Shaping a minibinder to ribosomal RNA large subunit methyltransferase H

The binder covers a patch of helices and neighbouring loops on ribosomal RNA large subunit methyltransferase H from Veillonella, a surface that mixes aromatic, aliphatic and charged side chains. All structures and binding changes here come from computation, and none is measured.

Target sequence: MKFSIYCIGKLKEPYLREGVAEFVKRLQPYGGVTITELPESKLGDKPSPSDKQKALYDEGQRLLKYCNPQAFVVLLDVYGKQMSSEELAKRISELEVQGHSEMIFFIGGAFGVSEELRQRAQWKLSISPMTFTHQMVRLVLVEQLYRACKINRNEPYHW

The starting design, a 64-residue minibinder, is the current lead at the outset: SNPAGAAIKALFRMLKDGSLTEDQFDEVFSLLMELFGKAQNEEDEERAYERVMAEAERKARENQ

This is the structural model for those sequences.
Amino acid sequence: MKFSIYCIGKLKEPYLREGVAEFVKRLQPYGGVTITELPESKLGDKPSPSDKQKALYDEGQRLLKYCNPQAFVVLLDVYGKQMSSEELAKRISELEVQGHSEMIFFIGGAFGVSEELRQRAQWKLSISPMTFTHQMVRLVLVEQLYRACKINRNEPYHW
Amino acid sequence: SNPAGAAIKALFRMLKDGSLTEDQFDEVFSLLMELFGKAQNEEDEERAYERVMAEAERKARENQ
């Protein structure tokens, strides 16, 4: 399974960038992961609801350009389903058996995601939003993908 | 400050400077994800931070 992550904006903290790079490196033996950072929408100091809605639409359209019709699309969503690492590993294995070769993970910007992107997503996944800030979601995701690969191969990854 | 972020930052520093082996880092990072993933309040987060850092320091001493 090849993993692709599409996200809005850059990581601001060096430790987050370094942490993501570490797990990207660790994922190479398992098919790898690519991460594409798209520009944030520029909003003024006090954006109106209409300004926010337009920003969401524009971000969604940029993300949708990367939707290969044959990729399995997962949206990171605060209202999505939380899964154990074992459940995530099982779902990835099932998709492989069904013939999927690519999973695309979308991480929206600070204002959420467009309705168009929500409708394209085949699966909506939640990562503990109370504990992890929006900037940390990217790191948590790559670690969870690495953990799922270790589980599916019965390799040790202690906790 | 964010306790999960502080713990993550410290663990990557310890991996980078060799205080933890890759296997030791994996064990402590897995503990971090478990404890912070189930934290329900600030007190849980503080305890999670303390446990993670204590375990990291204990493993680092094993390498000396």

Will E22V/F29V let the binder engage the target more strongly? Result: No, far less strongly, the model predicts. In the current lead, binder Glu22 sits near the target's like-charged Glu22, and binder Phe29, in the second helix, rests against target Phe23 and Glu143. The variant has no reliable pose. Losing the ring probably outweighs any relief of repulsion, though the edits are not tested separately.

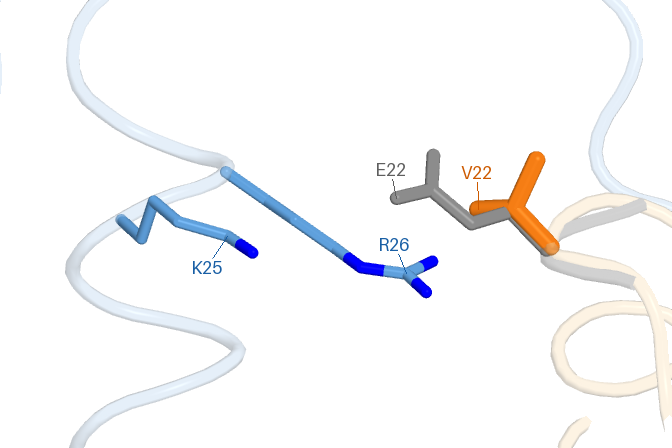
E22V near target Lys25 and Arg26, laid onto the earlier pose, with the old side chain gray, the new one orange and target residues blue. Only one of the repeated predictions is pictured each time, with dashes for its possible hydrogen bonds; some don't hold up in repeat predictions, and the text doesn't count them.

Does the prediction for I8T/E22A favour or disfavour binding? Result: It disfavours binding. Binder Ile8, in the first helix, touches target Tyr15 and Leu139, whereas the smaller, polar threonine keeps only Tyr15. Binder Ala22 meets target His158 and Trp159, but binder Asp26 loses its salt bridge to target Arg26. Either loss could contribute.

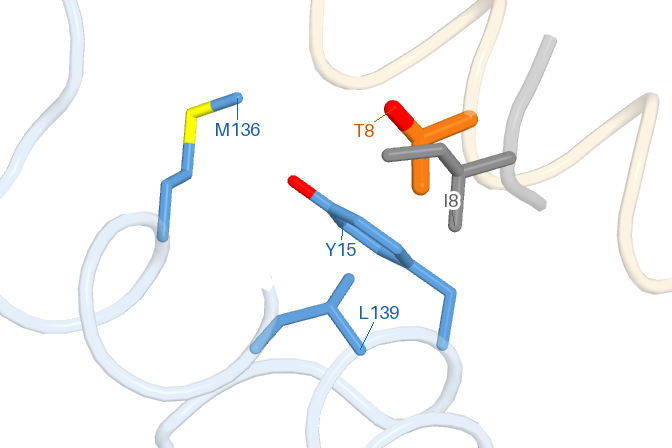
I8T with target Tyr15, Met136 and Leu139.

Is binding predicted to be tighter or looser after K16N/F36Y? Result: Much looser. Binder Lys16 only grazes target Glu18, but binder Phe36 lies against target Thr131 and Phe132 and hydrogen-bonds to Thr131 through its backbone. Neither replacement holds a steady contact. The lost grip on this loop is the likelier cause.

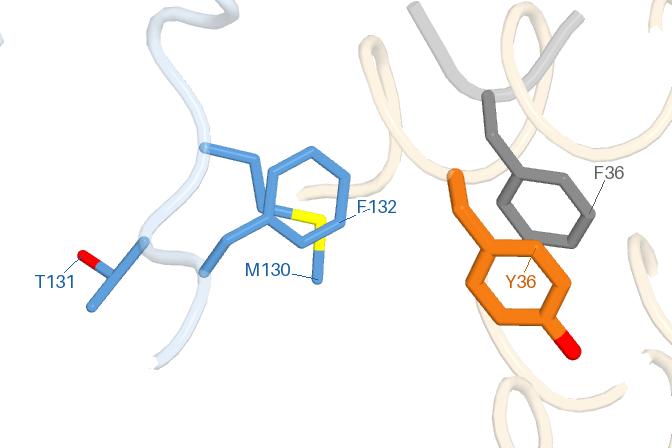
F36Y with target Met130, Thr131 and Phe132.

Does L15Y/E34R improve predicted binding? Result: Yes, and the variant becomes the current lead. Binder Leu15 simply leans on target Glu22, while tyrosine offers the carboxylate a hydrogen bond. Binder position 34 has no steady contact before or after, and binder Asp26 and Glu27 now reach target Trp159. The new bond plausibly helps, although it cannot be given sole credit.

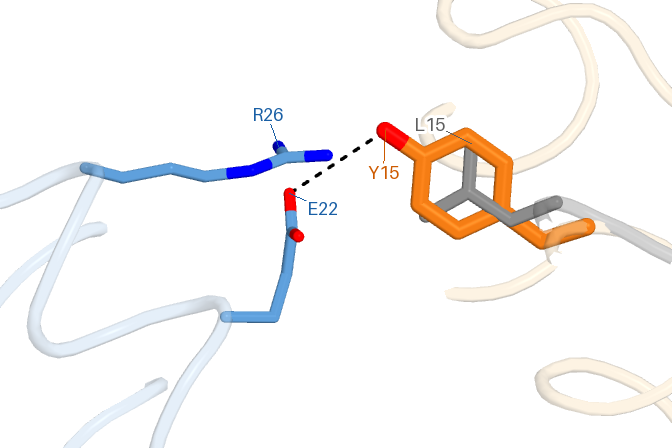
L15Y with target Glu22 and Arg26.

Will A4I/F29E strengthen the modelled hold on the target? Result: No, it weakens greatly, and no dependable pose emerges. Binder Ala4 sits against target Phe132, where isoleucine may be crowded. At binder position 29, glutamate replaces the ring that touches target Phe23 and Glu143, and would probably be repelled by the latter.

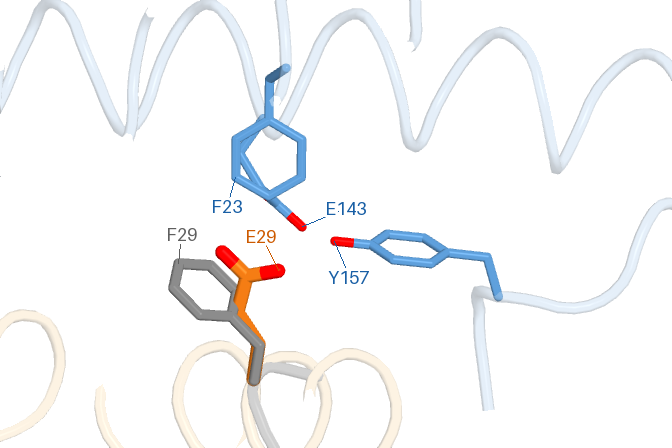
F29E laid onto the earlier pose, with target Phe23, Glu143 and Tyr157.

Is I8V/F12Q/E27L expected to favour or disfavour binding? Result: It strongly disfavours binding. In the current lead, binder Ile8 contacts target Tyr15 and Leu139, binder Phe12 covers target Gly19 and Glu22, and binder Glu27 meets target Trp159. The variant cannot be placed with confidence. Trimming one hydrophobic side chain and making another polar may undermine the first helix's footing.

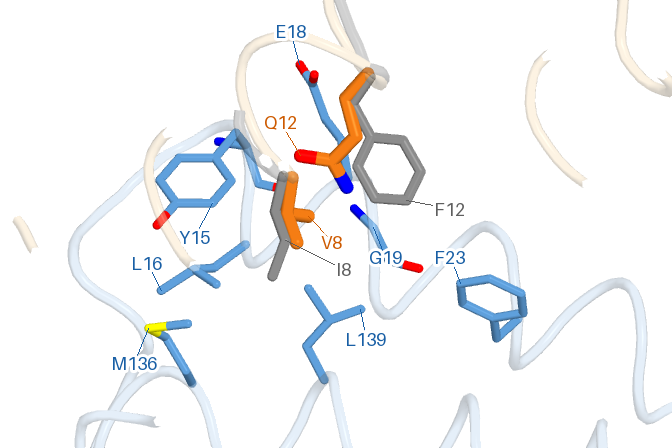
F12Q and I8V laid onto the earlier pose, with target residues including Tyr15, Gly19 and Leu139.

Tighter or looser modelled binding after S30F/G37Y? Result: Looser. Binder Ser30 hydrogen-bonds to target Arg147 and the backbone of target Tyr157. Phenylalanine lacks the hydroxyl and merely rests on Arg147. Binder Tyr37 reaches target Gln82, Ile127, Ser128 and Pro129, where glycine only brushes Ser128, but the extra surface apparently cannot repay the lost bonds.

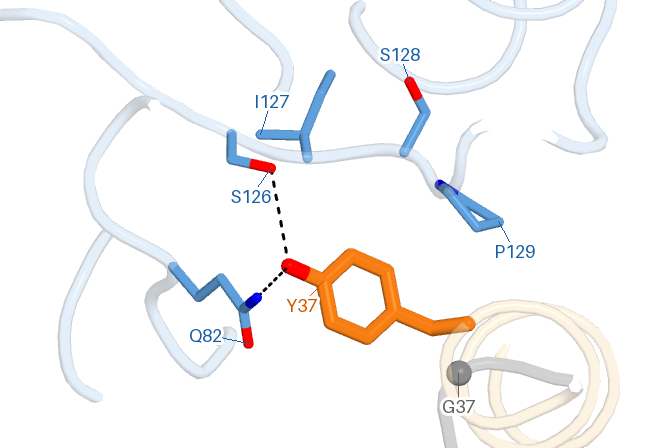
G37Y with target Gln82 and Ser126 through Pro129.

Does Y15P/E27M improve computed binding? Result: No, it makes binding far worse, leaving no trustworthy pose. Proline cannot make binder Tyr15's hydrogen bond to target Glu22 and is likely to distort the first helix. What methionine does in place of binder Glu27, beside target Trp159, cannot be read from this variant.

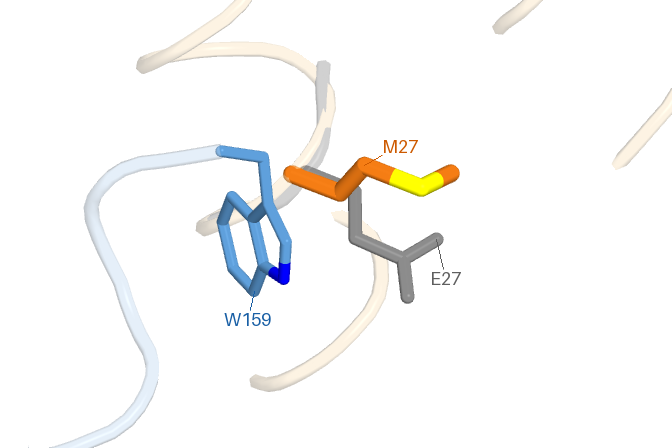
E27M laid onto the earlier pose, with target Trp159.

Will E22R/F29W/M33L let the binder engage more strongly in the model? Result: Yes, and this is now the current lead. Binder Arg22 hydrogen-bonds to target Tyr146, though it trades a like charge at target Glu22 for another at target Arg26. Where phenylalanine touches target Phe23 and Glu143, binder Trp29 lies on Leu139 and Glu143 and hydrogen-bonds to the latter, a role suited to its indole NH. Binder Leu33 keeps methionine's contact with target Val140 but gives up Phe132. The new hydrogen bonds may explain the gain, which belongs to the edits jointly.

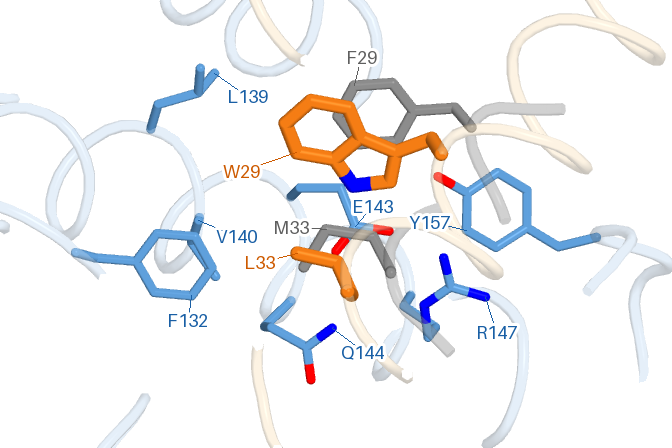
F29W and M33L with target residues including Phe132, Leu139, Val140 and Glu143.

Does D26L/E27M favour or disfavour predicted binding? Result: It heavily disfavours binding. Binder Leu26 keeps aspartate's contact with target Tyr157 and adds Phe23, but cannot form the salt bridge to target Arg26. Binder position 27 shifts from target His158 to Trp159. The hydrogen bonds from binder Tyr15 to target Glu22 and binder Arg22 to target Tyr146 also disappear, suggesting that this polar network is hard to replace with hydrophobic contact.

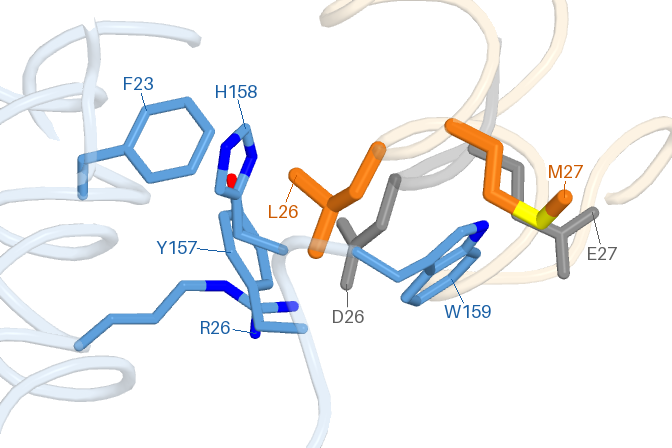
D26L and E27M with target Phe23, Arg26 and Tyr157 through Trp159.

Should we expect tighter or looser binding after R34Q/G37S? Result: Neither, really, so the current lead stays. Binder Arg34 skims target Trp159, and glutamine finds no lasting partner. Binder Ser37, like glycine, only brushes the region around target Ser128 and Pro129. Both positions seem peripheral.

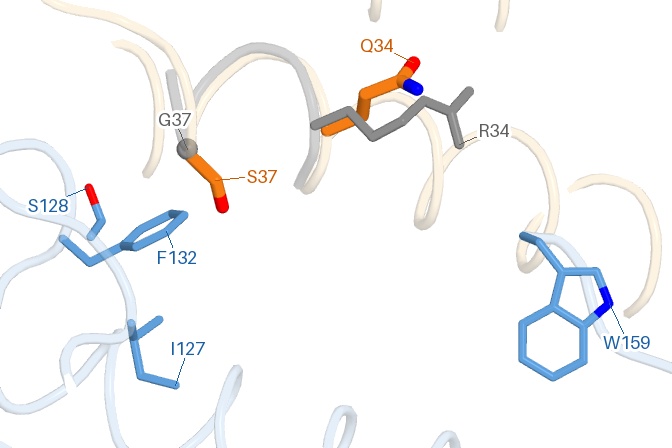
G37S and R34Q with target Ile127, Ser128, Phe132 and Trp159.

Does P3A/F12V improve modelled binding? Result: Yes, and both edits carry forward into the current lead. Binder position 3 makes no steady contact either way. Binder Phe12 lies on target Gly19 and Leu139, and valine on Gly19 and Tyr15. Binder Ser1 gains a backbone hydrogen bond with target Thr131, while binder Ile8 reaches target Phe132 and binder Phe25 reaches target Phe23. The smaller side chain, the removal of proline or both may let the helices settle more closely.

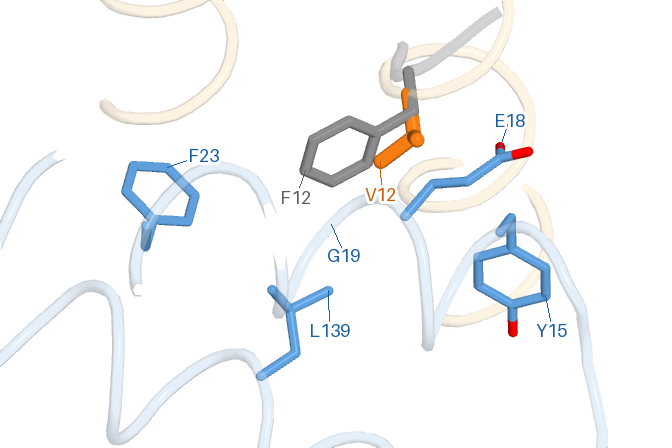
F12V with target Tyr15, Glu18, Gly19, Phe23 and Leu139.

Will V12F/R22E/F25L give stronger predicted engagement? Result: No, weaker. Binder Phe12 trades valine's contact with target Tyr15 for Phe23 and Leu139, and binder Ile8 loses target Phe132. Binder Glu22 forms a salt bridge with target Arg26, but drops arginine's bond to Tyr146 and again faces target Glu22. Binder Leu25 loses phenylalanine's contact with target Phe23. A new salt bridge, then, does not guarantee a better design.

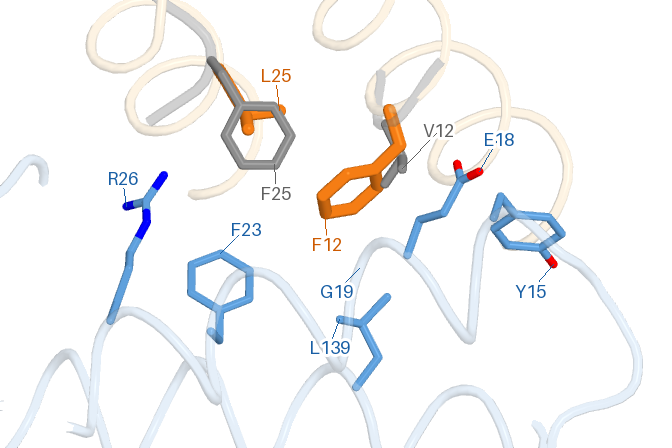
V12F and F25L with target residues including Tyr15, Gly19, Phe23 and Arg26.

Does the model have W29A/G37K favouring or disfavouring binding? Result: Disfavouring it, by a wide margin. Alanine loses all of binder Trp29's packing and hydrogen bonding at target Leu139 and Glu143. Binder Lys37, like glycine, makes only glancing contacts. Every variant that removes the aromatic ring at position 29 fares much worse, which suggests an anchor, though each carries another edit.

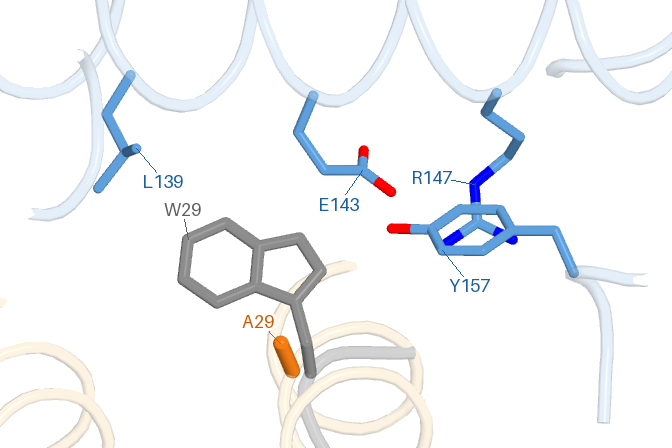
W29A with target Leu139, Glu143, Arg147 and Tyr157.

Tighter or looser computed binding after F25W/F36L? Result: Looser. Binder Trp25 meets target Phe23 just as phenylalanine does. Binder Leu36 touches target Phe132 but gives up Phe36's packing and backbone bond at Thr131, and binder Ser1 loses its bond there too. As with tyrosine at position 36, release of Thr131 may be the cost.

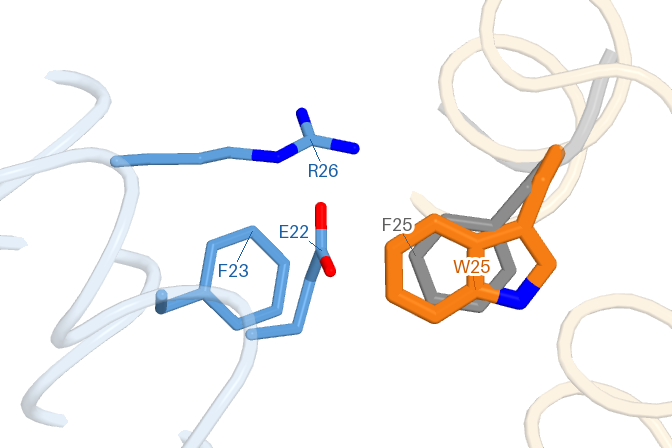
F25W with target Glu22, Phe23 and Arg26.

Is G5I/F25D predicted to improve binding? Result: No, it makes binding much worse, and no convincing pose is found. Binder Gly5 lies just within reach of target Tyr15 and Met136, perhaps leaving no room for isoleucine. Aspartate at binder position 25 would replace a ring with a charge against hydrophobic target Phe23.

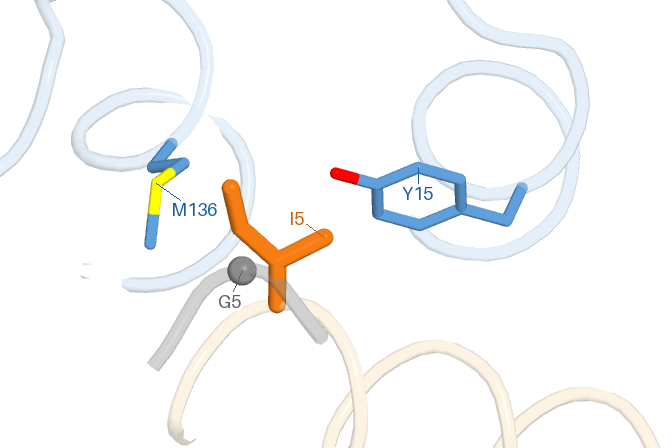
G5I laid onto the earlier pose, with target Tyr15 and Met136.

The best design overall carries P3A/F12V/L15Y/E22R/F29W/M33L/E34R and is predicted to bind far better than the start, with a confidently modelled interface: SNAAGAAIKALVRMYKDGSLTRDQFDEVWSLLLRLFGKAQNEEDEERAYERVMAEAERKARENQ

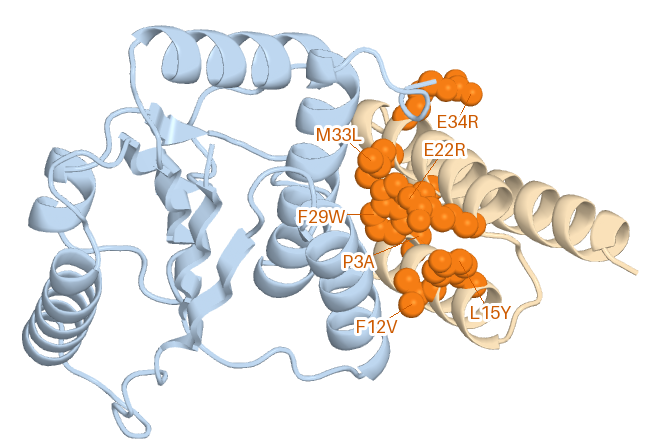
The whole final complex, with the target pale blue, the binder pale orange and side chains that differ from the start as orange spheres.

What does this target want from a binder? Since every variant combines edits, the preferences are inferences. The predictions favour a hydrophobic centre with a large aromatic at binder position 29, ideally tryptophan against target Leu139 and Glu143. Around it they favour binder Ile8 on target Tyr15, Phe132 and Met136, compact Val12 over target Gly19, Phe25 on target Phe23, Leu33 on target Val140 and Phe36 at target Thr131.

They also favour matched polar partners: binder Tyr15 with target Glu22, binder Arg22 with target Tyr146, binder Asp26 with target Arg26 and binder Ser30 with target Arg147. Binder positions 34 and 37 appear to tolerate modest polar changes. The predictions argue against bulk at binder positions 4 and 5, proline at 15, polar side chains at 8, 12 or 25, small or acidic ones at 29, and hydrophobic replacements for Asp26 or Ser30.